# Designing a nanobody surface for a mixed helical site

The target is a LAGLIDADG homing endonuclease from Floccifex, possibly one domain of it. The binder is a nanobody, a single antibody domain whose three loops, CDR1 to CDR3, usually do most of the binding. Residues are numbered sequentially along each chain shown.

Target sequence: MEFAQTKEILNDLLFQYNGNGDTKPGILKVTEAMGGCFYLTYQNEKGKQNIKIDPSQFTCKGTLAKYILNLVF

Starting nanobody, the first parent sequence: QVQLVESGGGLVQAGGSLRLSCAASGFSSDYIDDHWYRQAPGKEREWVAAILSSKGTTHYADSVKGRFTISRDNAKNTVYLQMNSLKPEDTAVYYCNVLIFENDEDYDHYWGQGTQVTVSS

Predicted structure:
Amino acid sequence: MEFAQTKEILNDLLFQYNGNGDTKPGILKVTEAMGGCFYLTYQNEKGKQNIKIDPSQFTCKGTLAKYILNLVF
Amino acid sequence: QVQLVESGGGLVQAGGSLRLSCAASGFSSDYIDDHWYRQAPGKEREWVAAILSSKGTTHYADSVKGRFTISRDNAKNTVYLQMNSLKPEDTAVYYCNVLIFENDEDYDHYWGQGTQVTVSS
């Protein structure tokens, strides 16, 4: 997927599923990384996690959203 | 056009039970994730439970484990939250959230308007 399209999806998921607060599963932060990648910070039952998102590994919006939300919830 | 209809809220004494419903219509997809959230006055919105058809699993917040059960009736396209052993701390507006994955190409998300649950001591 393109960098801009990936950014749009990550920011949409952050807005809709924001995990503010220590006990709330959700997405906490999206940051741009070197090489056209992103870092996604999220919270789940295992605590606070940080992962790298490489747009080149995804072809479709639905696949990206499914991957992320299955990690977070 | 997707529609969500929430129901089942009300006033109940501590120790009682309620069953919330979230009926969804207007889509055709095999991949639907359902979440329940709640928000008490002056507090942040709190995640409660999920039934994730994309993973085939159910999940619960620690504060409700053993008391609440999420389930789905696929024939009615309806998700239920069975709430047992209710406590005053469970008092909140409960929201249904639905995430729909359309052929892995795209996704959409929808929120219900909420249903009030009040647990008196």

Every structure and every verdict on binding below was computed; nothing was measured in the laboratory.

The site poses a mixed chemical problem. Two helical stretches of the target supply apolar surface (I9, L13, A65, L69), but charged and polar groups sit among it: D12, Q16, K61, K66 and N70. Nearby loops add Y17, K24, P25 and F73. A binder must cover the greasy patches without leaving the polar groups unsatisfied.

In the starting model, the binder's CDR3 did much of this work. Its F101 lay against the target's A65 and K66, D104 formed a salt bridge with K66, and Y107 combined apolar packing with a hydrogen bond to D12. CDR1 contributed less, chiefly through H35 against F73. In CDR2, L52 also met F73, while S54 and K55 reached N70.

## 1. Candidate F101M/D104W

Both changes were in the binder's CDR3. Predicted affinity decreased, so the parent sequence was kept. F101 had covered the target's A65 and K66; D104 had paired with K66 and made backbone hydrogen bonds to G62 and T63. The model gave no reliable placement for the new side chains. One plausible inference is that uncharged tryptophan could not replace the salt bridge to K66, though the two changes cannot be separated.

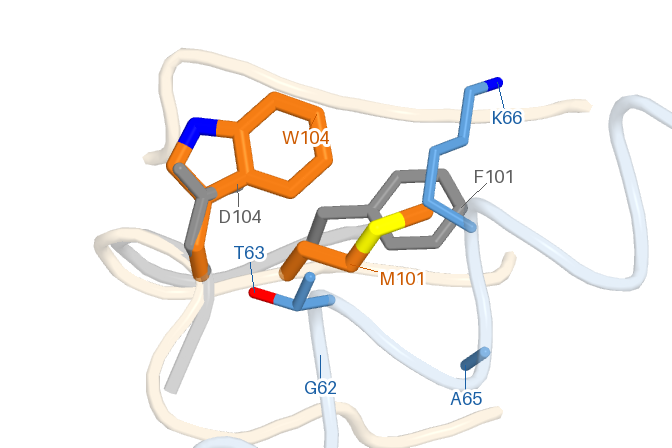
Close-up of F101M and D104W near the target's G62, T63, A65 and K66, with old side chains gray, new ones orange and target residues blue. These views use one predicted model apiece and draw its polar contacts as dashes; the text counts only contacts that most of the models share.

## 2. Candidate S54K/E105Y

Here S54K altered CDR2 and E105Y altered CDR3. The modelled interface deteriorated, and neither change was carried forward. The binder's S54 had touched the target's K66 and hydrogen-bonded to N70, while E105 had paired backbone to backbone with K61 and G62. The new arrangement was too uncertain to read. Lysine at 54 would bring a positive charge towards the positive K66, a possible source of repulsion, but E105Y may equally have contributed.

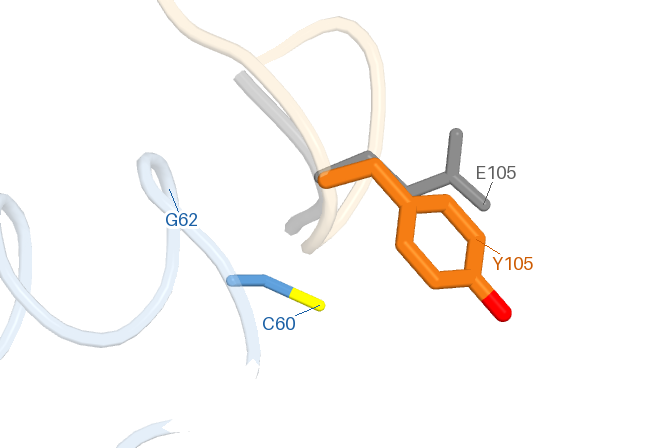
Close-up of E105Y near the target's C60 and G62.

## 3. Candidate Y31F/L99Y/D108N/H109K

Y31F was in CDR1; the other three changes were in CDR3. Predicted binding was weaker, and the parent sequence stood. Before the changes, the binder's L99 covered the target's L69, and H109 lay against D12 and Q16. Y31 was only near K66, and D108 had no steady partner. Without a dependable model of the new contacts, the loss cannot be assigned to any one of the four.

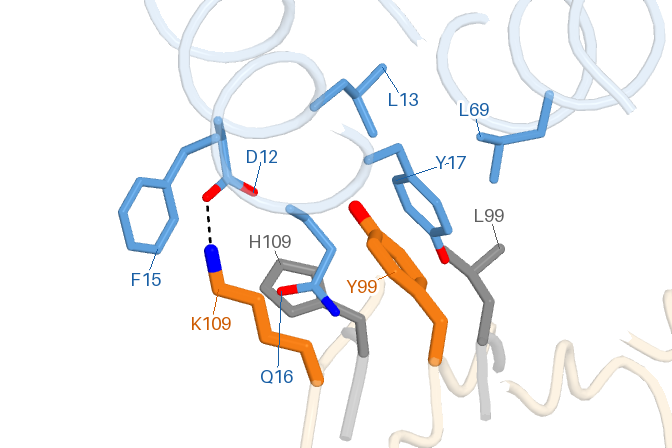
Close-up of L99Y and H109K near the target's D12, L13, F15, Q16, Y17 and L69.

## 4. Candidate D33L

This single change replaced an acid in CDR1 with an apolar residue. It was expected to enhance affinity, and L33 entered the parent sequence. D33 had come near the target's N70 without a firm contact; L33 packed against Y17, L69 and F73. The likely reason is that leucine suits this largely apolar pocket better than a charged group.

The neighbouring Y31 also gained packing on L69 and N70 and a hydrogen bond to N70. There was a price: the binder's W47 lost its packing on F73, and N97 lost its contacts with Y17.

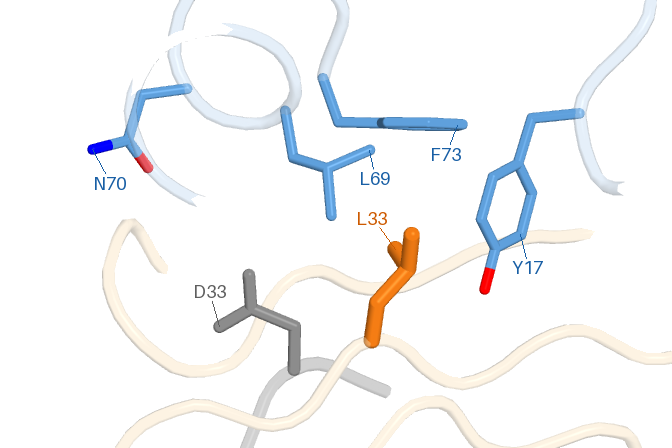
Close-up of D33L near the target's Y17, L69, N70 and F73.

## 5. Candidate Y31F/H35L/E105D

Two CDR1 changes were joined by one in CDR3. Predicted affinity increased, and all three were carried forward. F31 kept the packing of Y31 on the target's K66, L69 and N70 but lost the hydrogen bond to N70. L35 still packed on Y17, though no longer on F73. D105 sat close to C60, K61 and G62 with less definite contact than E105 had made.

Elsewhere, the binder's D62 gained a hydrogen bond to T23. These contacts do not clearly account for the gain, and no single change can be credited.

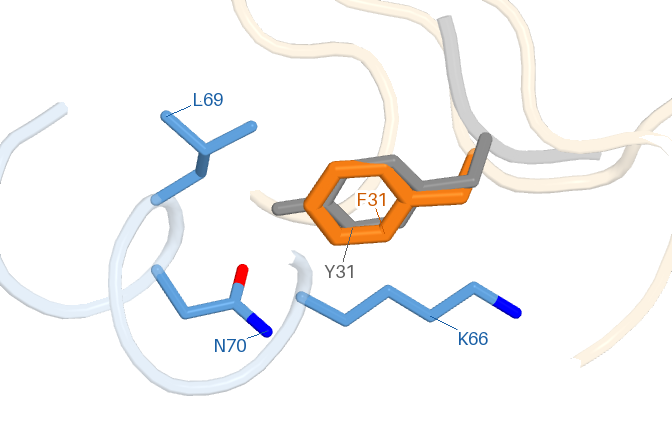
Close-up of Y31F near the target's K66, L69 and N70.

## 6. Candidate L52G

This change removed a side chain from the middle of CDR2. Predicted binding was weaker, and L52 was retained. In the parent sequence, L52 packed on the target's N70 and F73; G52 merely came near F73. Because the change was made alone, the loss can be tied to it, and the simplest inference is that glycine has no side chain with which to cover the apolar F73.

The effect spread into CDR1: F31 lost its packing on K66, L69 and N70. New contacts from the binder's I32 to L69 and S54 to N70 did not make up the difference.

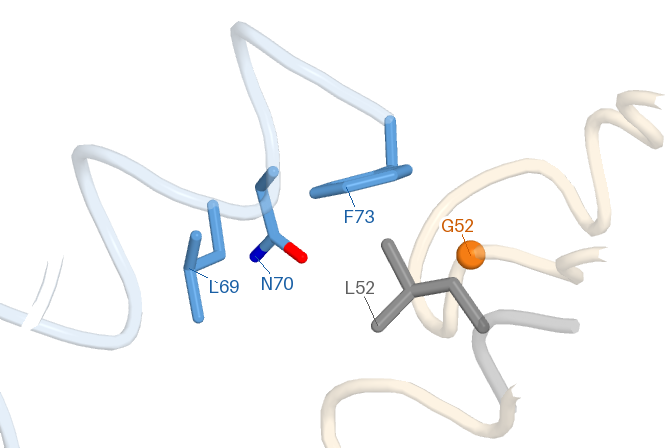
Close-up of L52G near the target's L69, N70 and F73.

## 7. Candidate D34Y/S53T/E102P/H109K

The changes spanned CDR1 (D34Y), CDR2 (S53T) and CDR3 (E102P and H109K). The modelled interface improved, and all four joined the parent sequence. Only position 109 touched the target directly. H109 had hydrogen-bonded to D12 and Y17; K109 formed a salt bridge with D12 and kept its packing on Q16.

Opposite charges make lysine a sensible partner for D12, but its share of the gain is unproven. The binder's Y37 also gained hydrogen bonds to Q16, while S54 lost its bond to N70.

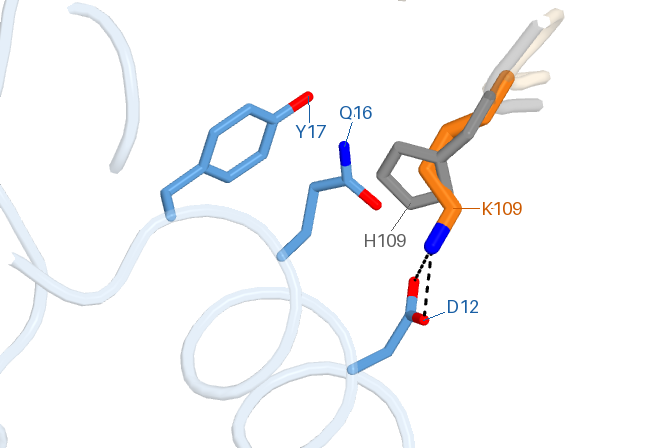
Close-up of H109K near the target's D12, Q16 and Y17.

## 8. Candidate F31A/L52G/F101W/Y107S

This candidate altered all three CDRs. Predicted affinity decreased greatly, and the parent sequence was unchanged. The nanobody adopted a different placement on the target. A31 and S107 made no steady contact, and G52 only approached F73. W101, by contrast, packed widely, reaching L13, Y17, A65, K66 and L69.

The broad surface of tryptophan evidently did not compensate for what was lost elsewhere. A plausible reason is the removal of three sizeable side chains at once, though their separate effects are unknown.

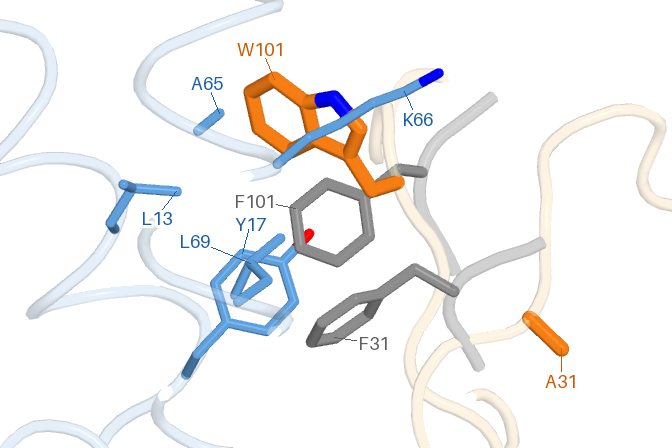
Close-up of F31A and F101W near the target's L13, Y17, A65, K66 and L69, with the old binder laid onto the new pose.

## 9. Candidate F31Y/L52F/D105V/Y107L

Again, all three CDRs were involved. The candidate was expected to reduce affinity by a large margin, so nothing was carried forward. Y31 regained a hydrogen bond to the target's N70, and F52 packed on both L69 and F73. In CDR3, however, V105 lost the contacts of D105 with C60 and G62, and L107 lost those of Y107 with I9, K61, A65 and D12.

The nanobody also shifted on the target. Leucine cannot form the side-chain hydrogen bond that tyrosine made to D12, which may be part of the explanation.

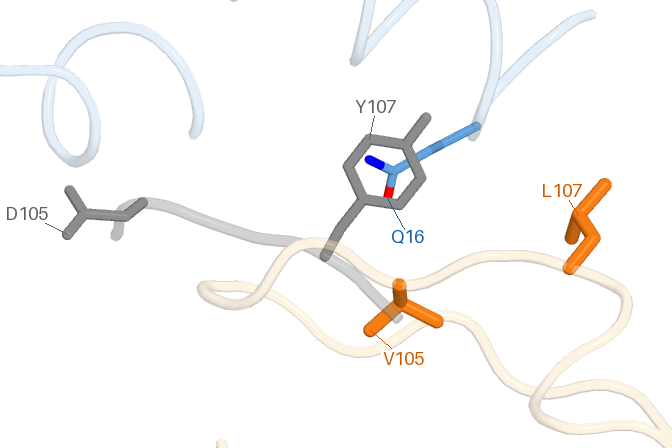
Close-up of D105V and Y107L near the target's Q16, with the old binder laid onto the new pose.

## 10. Candidate T57K/D104S/D105Y

T57K was in CDR2, with D104S and D105Y side by side in CDR3. Predicted binding was much weaker, and the parent sequence remained in place. T57 had hydrogen-bonded to the backbone of the target's F73; K57 turned to a salt bridge with E45 instead. S104 lost a backbone pairing with T63, whereas Y105 kept the contacts of D105 with C60 and G62.

The binder's K55 also lost its contacts with F73. The new salt bridge was evidently not enough, but the cause of so large a fall remains unresolved.

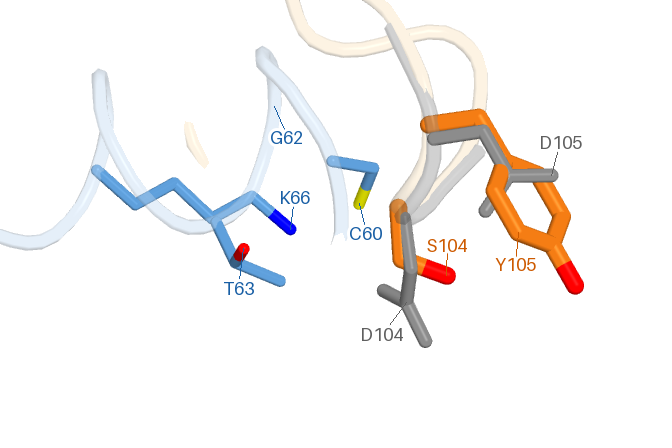
Close-up of D104S and D105Y near the target's C60, G62, T63 and K66.

## 11. Candidate Y107V

One CDR3 residue was changed. The modelled interface deteriorated, and Y107 stayed. That tyrosine had packed on the target's I9, K61 and A65 and hydrogen-bonded to D12. V107 approached K61, G62 and A65 but secured no firm contact.

Since this change stood alone, it is directly linked to the loss. Valine is smaller and has no hydroxyl group, so it probably could not supply both the packing and the polar contact. Nearby CDR3 contacts also rearranged, with D104 taking over the backbone pairing with G62 from D105.

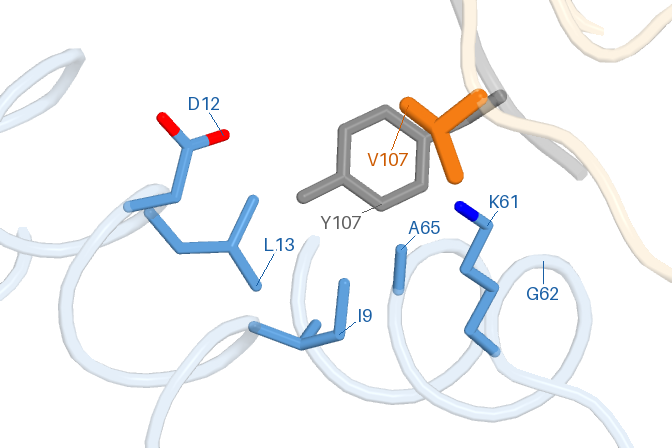
Close-up of Y107V near the target's I9, D12, L13, K61, G62 and A65.

## 12. Candidate L52W/L99A/F101L

One CDR2 change was combined with two in CDR3. Predicted affinity fell sharply, and the parent sequence was retained. W52 exchanged contact with the target's F73 for packing on L69 and N70. A99 only approached Y17 and L69, which L99 had covered, while L101 kept A65 and K66 and added L69.

The smaller alanine probably left apolar surface less well covered. Even so, three simultaneous changes prevent a firm assignment, and the binder's L33 also lost its contact with Y17.

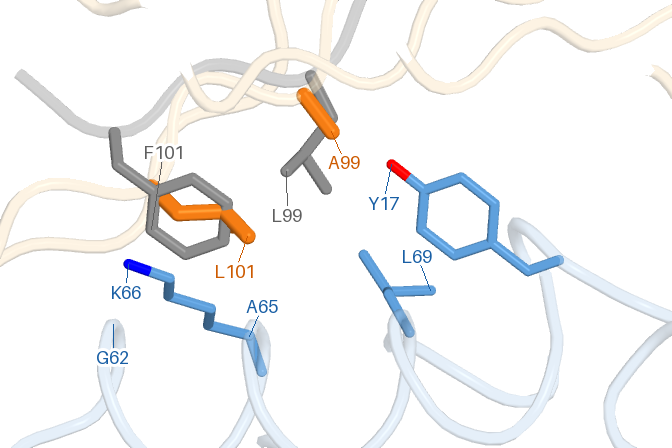
Close-up of L99A and F101L near the target's Y17, G62, A65, K66 and L69.

## 13. Candidate D106S

This change removed a negative charge from CDR3. Predicted affinity was essentially unchanged, and D106 was kept. D106 had packed on the target's K61 and formed a salt bridge with it; S106 merely came near G62.

Other contacts changed in both directions. The binder's D104 gained a backbone pairing with G62, and K109 gained a hydrogen bond to Q16, while D105 lost its contacts with C60 and G62. These exchanges may have offset the missing salt bridge.

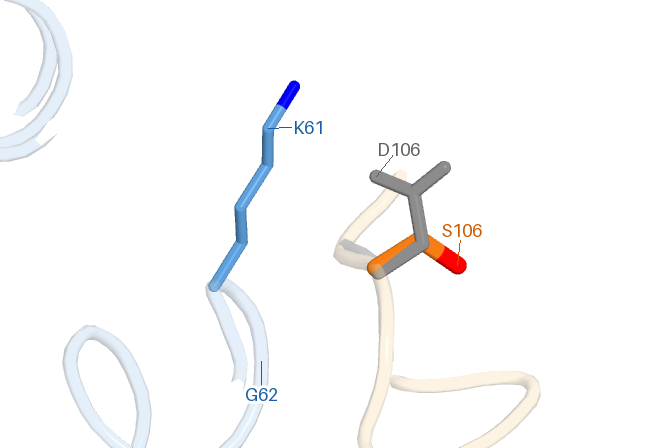
Close-up of D106S near the target's K61 and G62.

## 14. Candidate L35Y/F101Y/D104E/D106N

L35Y was in CDR1, and the remaining three changes were in CDR3. A large drop in affinity was predicted, leaving the parent sequence as before. Y35 still packed on the target's Y17. Y101 held A65 and K66 and added L69, and E104 even gained contacts with C60 and G62. N106 lost the salt bridge to K61.

The binder's Y37, W47 and K55 each lost a hydrogen bond to the target. With several direct contacts preserved or gained, the contact pattern does not explain the size of the fall.

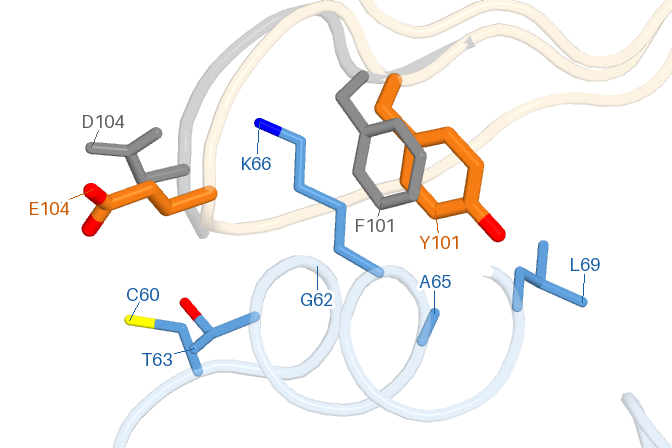
Close-up of F101Y and D104E near the target's C60, G62, T63, A65, K66 and L69.

## 15. Candidate L33G/L35N/L52G/T57N

Two changes fell in CDR1 and two in CDR2. Predicted binding was far weaker, and none was adopted. G33 gave up packing on the target's Y17, L69 and F73, and N35 lost Y17. G52 only approached F73, while N57 turned from F73 to E45.

The nanobody shifted, and F31 lost its contacts too. Replacing three leucines with glycine or polar asparagine probably stripped away much of the apolar cover, although the group does not reveal each residue's share.

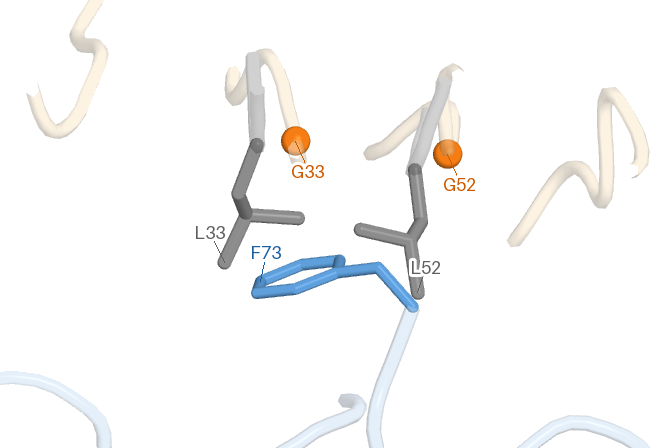
Close-up of L33G and L52G near the target's F73, with the old binder laid onto the new pose.

## 16. Candidate F31Y/D104S

This pair joined one CDR1 change to one in CDR3. Predicted affinity increased, and both changes entered the parent sequence. Y31 kept packing on the target's K66 and N70 and hydrogen-bonded to N70, but gave up L69. S104 lost the backbone pairing of D104 with T63, and the binder's K109 gained a hydrogen bond to Q16.

Tyrosine's hydroxyl suits the polar N70, which may have helped. The inference is tentative: losing that same bond had accompanied an improvement in candidate 5, and here D104S changed as well.

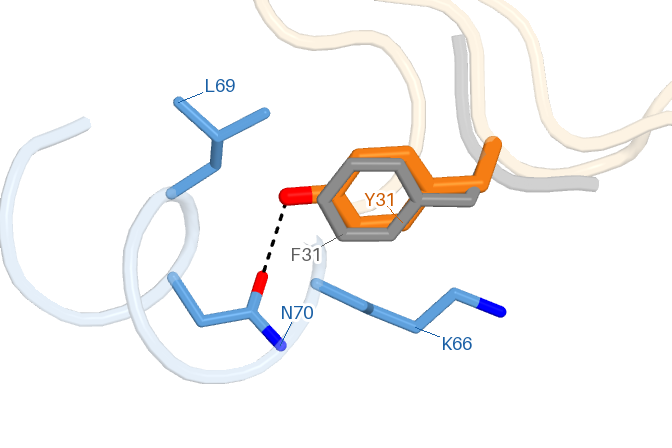
Close-up of F31Y near the target's K66, L69 and N70.

## 17. Candidate L35I/F101Y/D105S

L35I was in CDR1; F101Y and D105S were in CDR3. The candidate was expected to reduce affinity strongly, and the parent sequence did not change. I35 kept its packing on the target's Y17, and Y101 kept G62, A65 and K66. S105 still touched C60 but lost the backbone pairing with G62.

Further away, the binder's D62 lost contacts with D22 and T23. These are modest differences for so large a predicted loss, and the contacts leave it only partly explained.

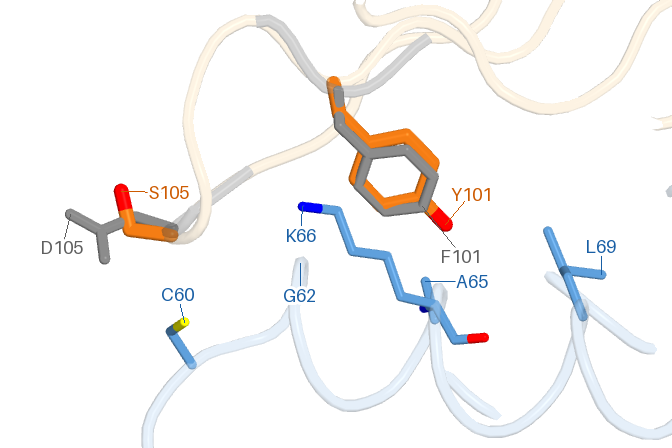
Close-up of F101Y and D105S near the target's C60, G62, A65, K66 and L69.

## 18. Candidate L33I/A50V

Both changes, one in CDR1 and one in CDR2, swapped one apolar residue for another. The modelled interface deteriorated severely, and neither was carried forward. I33 kept the target's L69 but lost Y17 and F73, whereas V50 still packed on F73.

The binder's W47 gained contacts with Y17 and N18, yet D62 lost its contacts with D22 and T23. Shape may matter here as well as polarity, since isoleucine and valine branch close to the backbone, but the two changes were not tested apart.

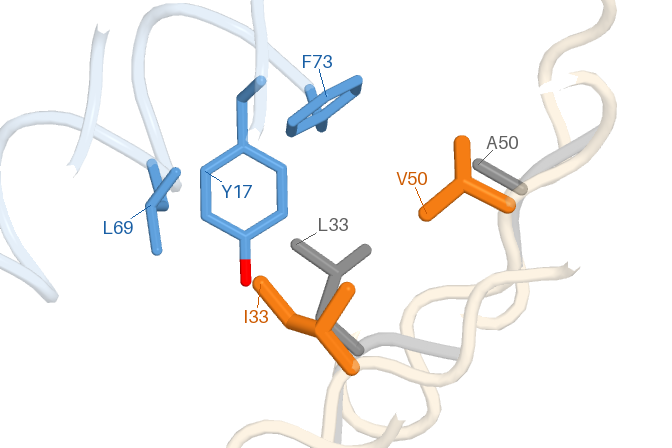
Close-up of L33I and A50V near the target's Y17, L69 and F73.

## The best design and its lessons

The overall best was candidate 16, F31Y/D104S, with the earlier accepted changes beneath it. Its predicted affinity was far higher than that of the starting nanobody.

Final nanobody sequence: QVQLVESGGGLVQAGGSLRLSCAASGFSSDYILYLWYRQAPGKEREWVAAILTSKGTTHYADSVKGRFTISRDNAKNTVYLQMNSLKPEDTAVYYCNVLIFPNSDDYDKYWGQGTQVTVSS

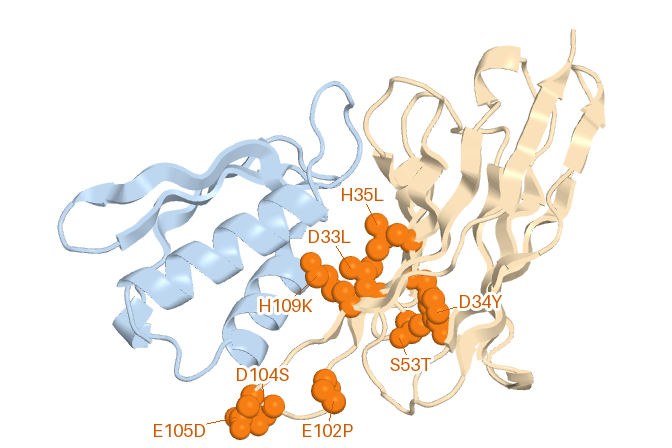
The whole final complex, with the target pale blue, the binder pale orange and side chains that differ from the start shown as orange spheres.

For the apolar surface around the target's Y17, L69 and F73, the predictions favor leucine at binder positions 33 and 52. D33L helped alone and L52G hurt alone. Larger aromatics at 52, and isoleucine or glycine at 33, appeared only in losing groups. Leucine at 35 and 99 also fits this surface, though neither was tested singly.

At 107, the predictions favor tyrosine, which joins packing on I9, L13, K61 and A65 to a hydrogen bond with D12. Valine alone was worse, and serine and leucine fared badly in groups. Phenylalanine at 101 covers G62, A65 and K66; every replacement belonged to a losing group, so its importance is likely but not isolated.

Among the polar positions, lysine at 109 matches the acidic D12, although it appeared in both a losing and a winning group. Tyrosine at 31 can serve K66 and N70, but phenylalanine was also accepted there. Threonine at 57 bonds to the backbone of F73, while lysine and asparagine turned towards E45 in losing groups. Aspartate at 105 pairs through its backbone with G62. The charge at 106 seems dispensable, and serine at 104 was tolerated in the best design.

The predictions advise against stripping side chains from the apolar centre, placing an acid at 33, or assuming that a new contact will repay a lost one. Broader packing or an added salt bridge often accompanied a weaker prediction.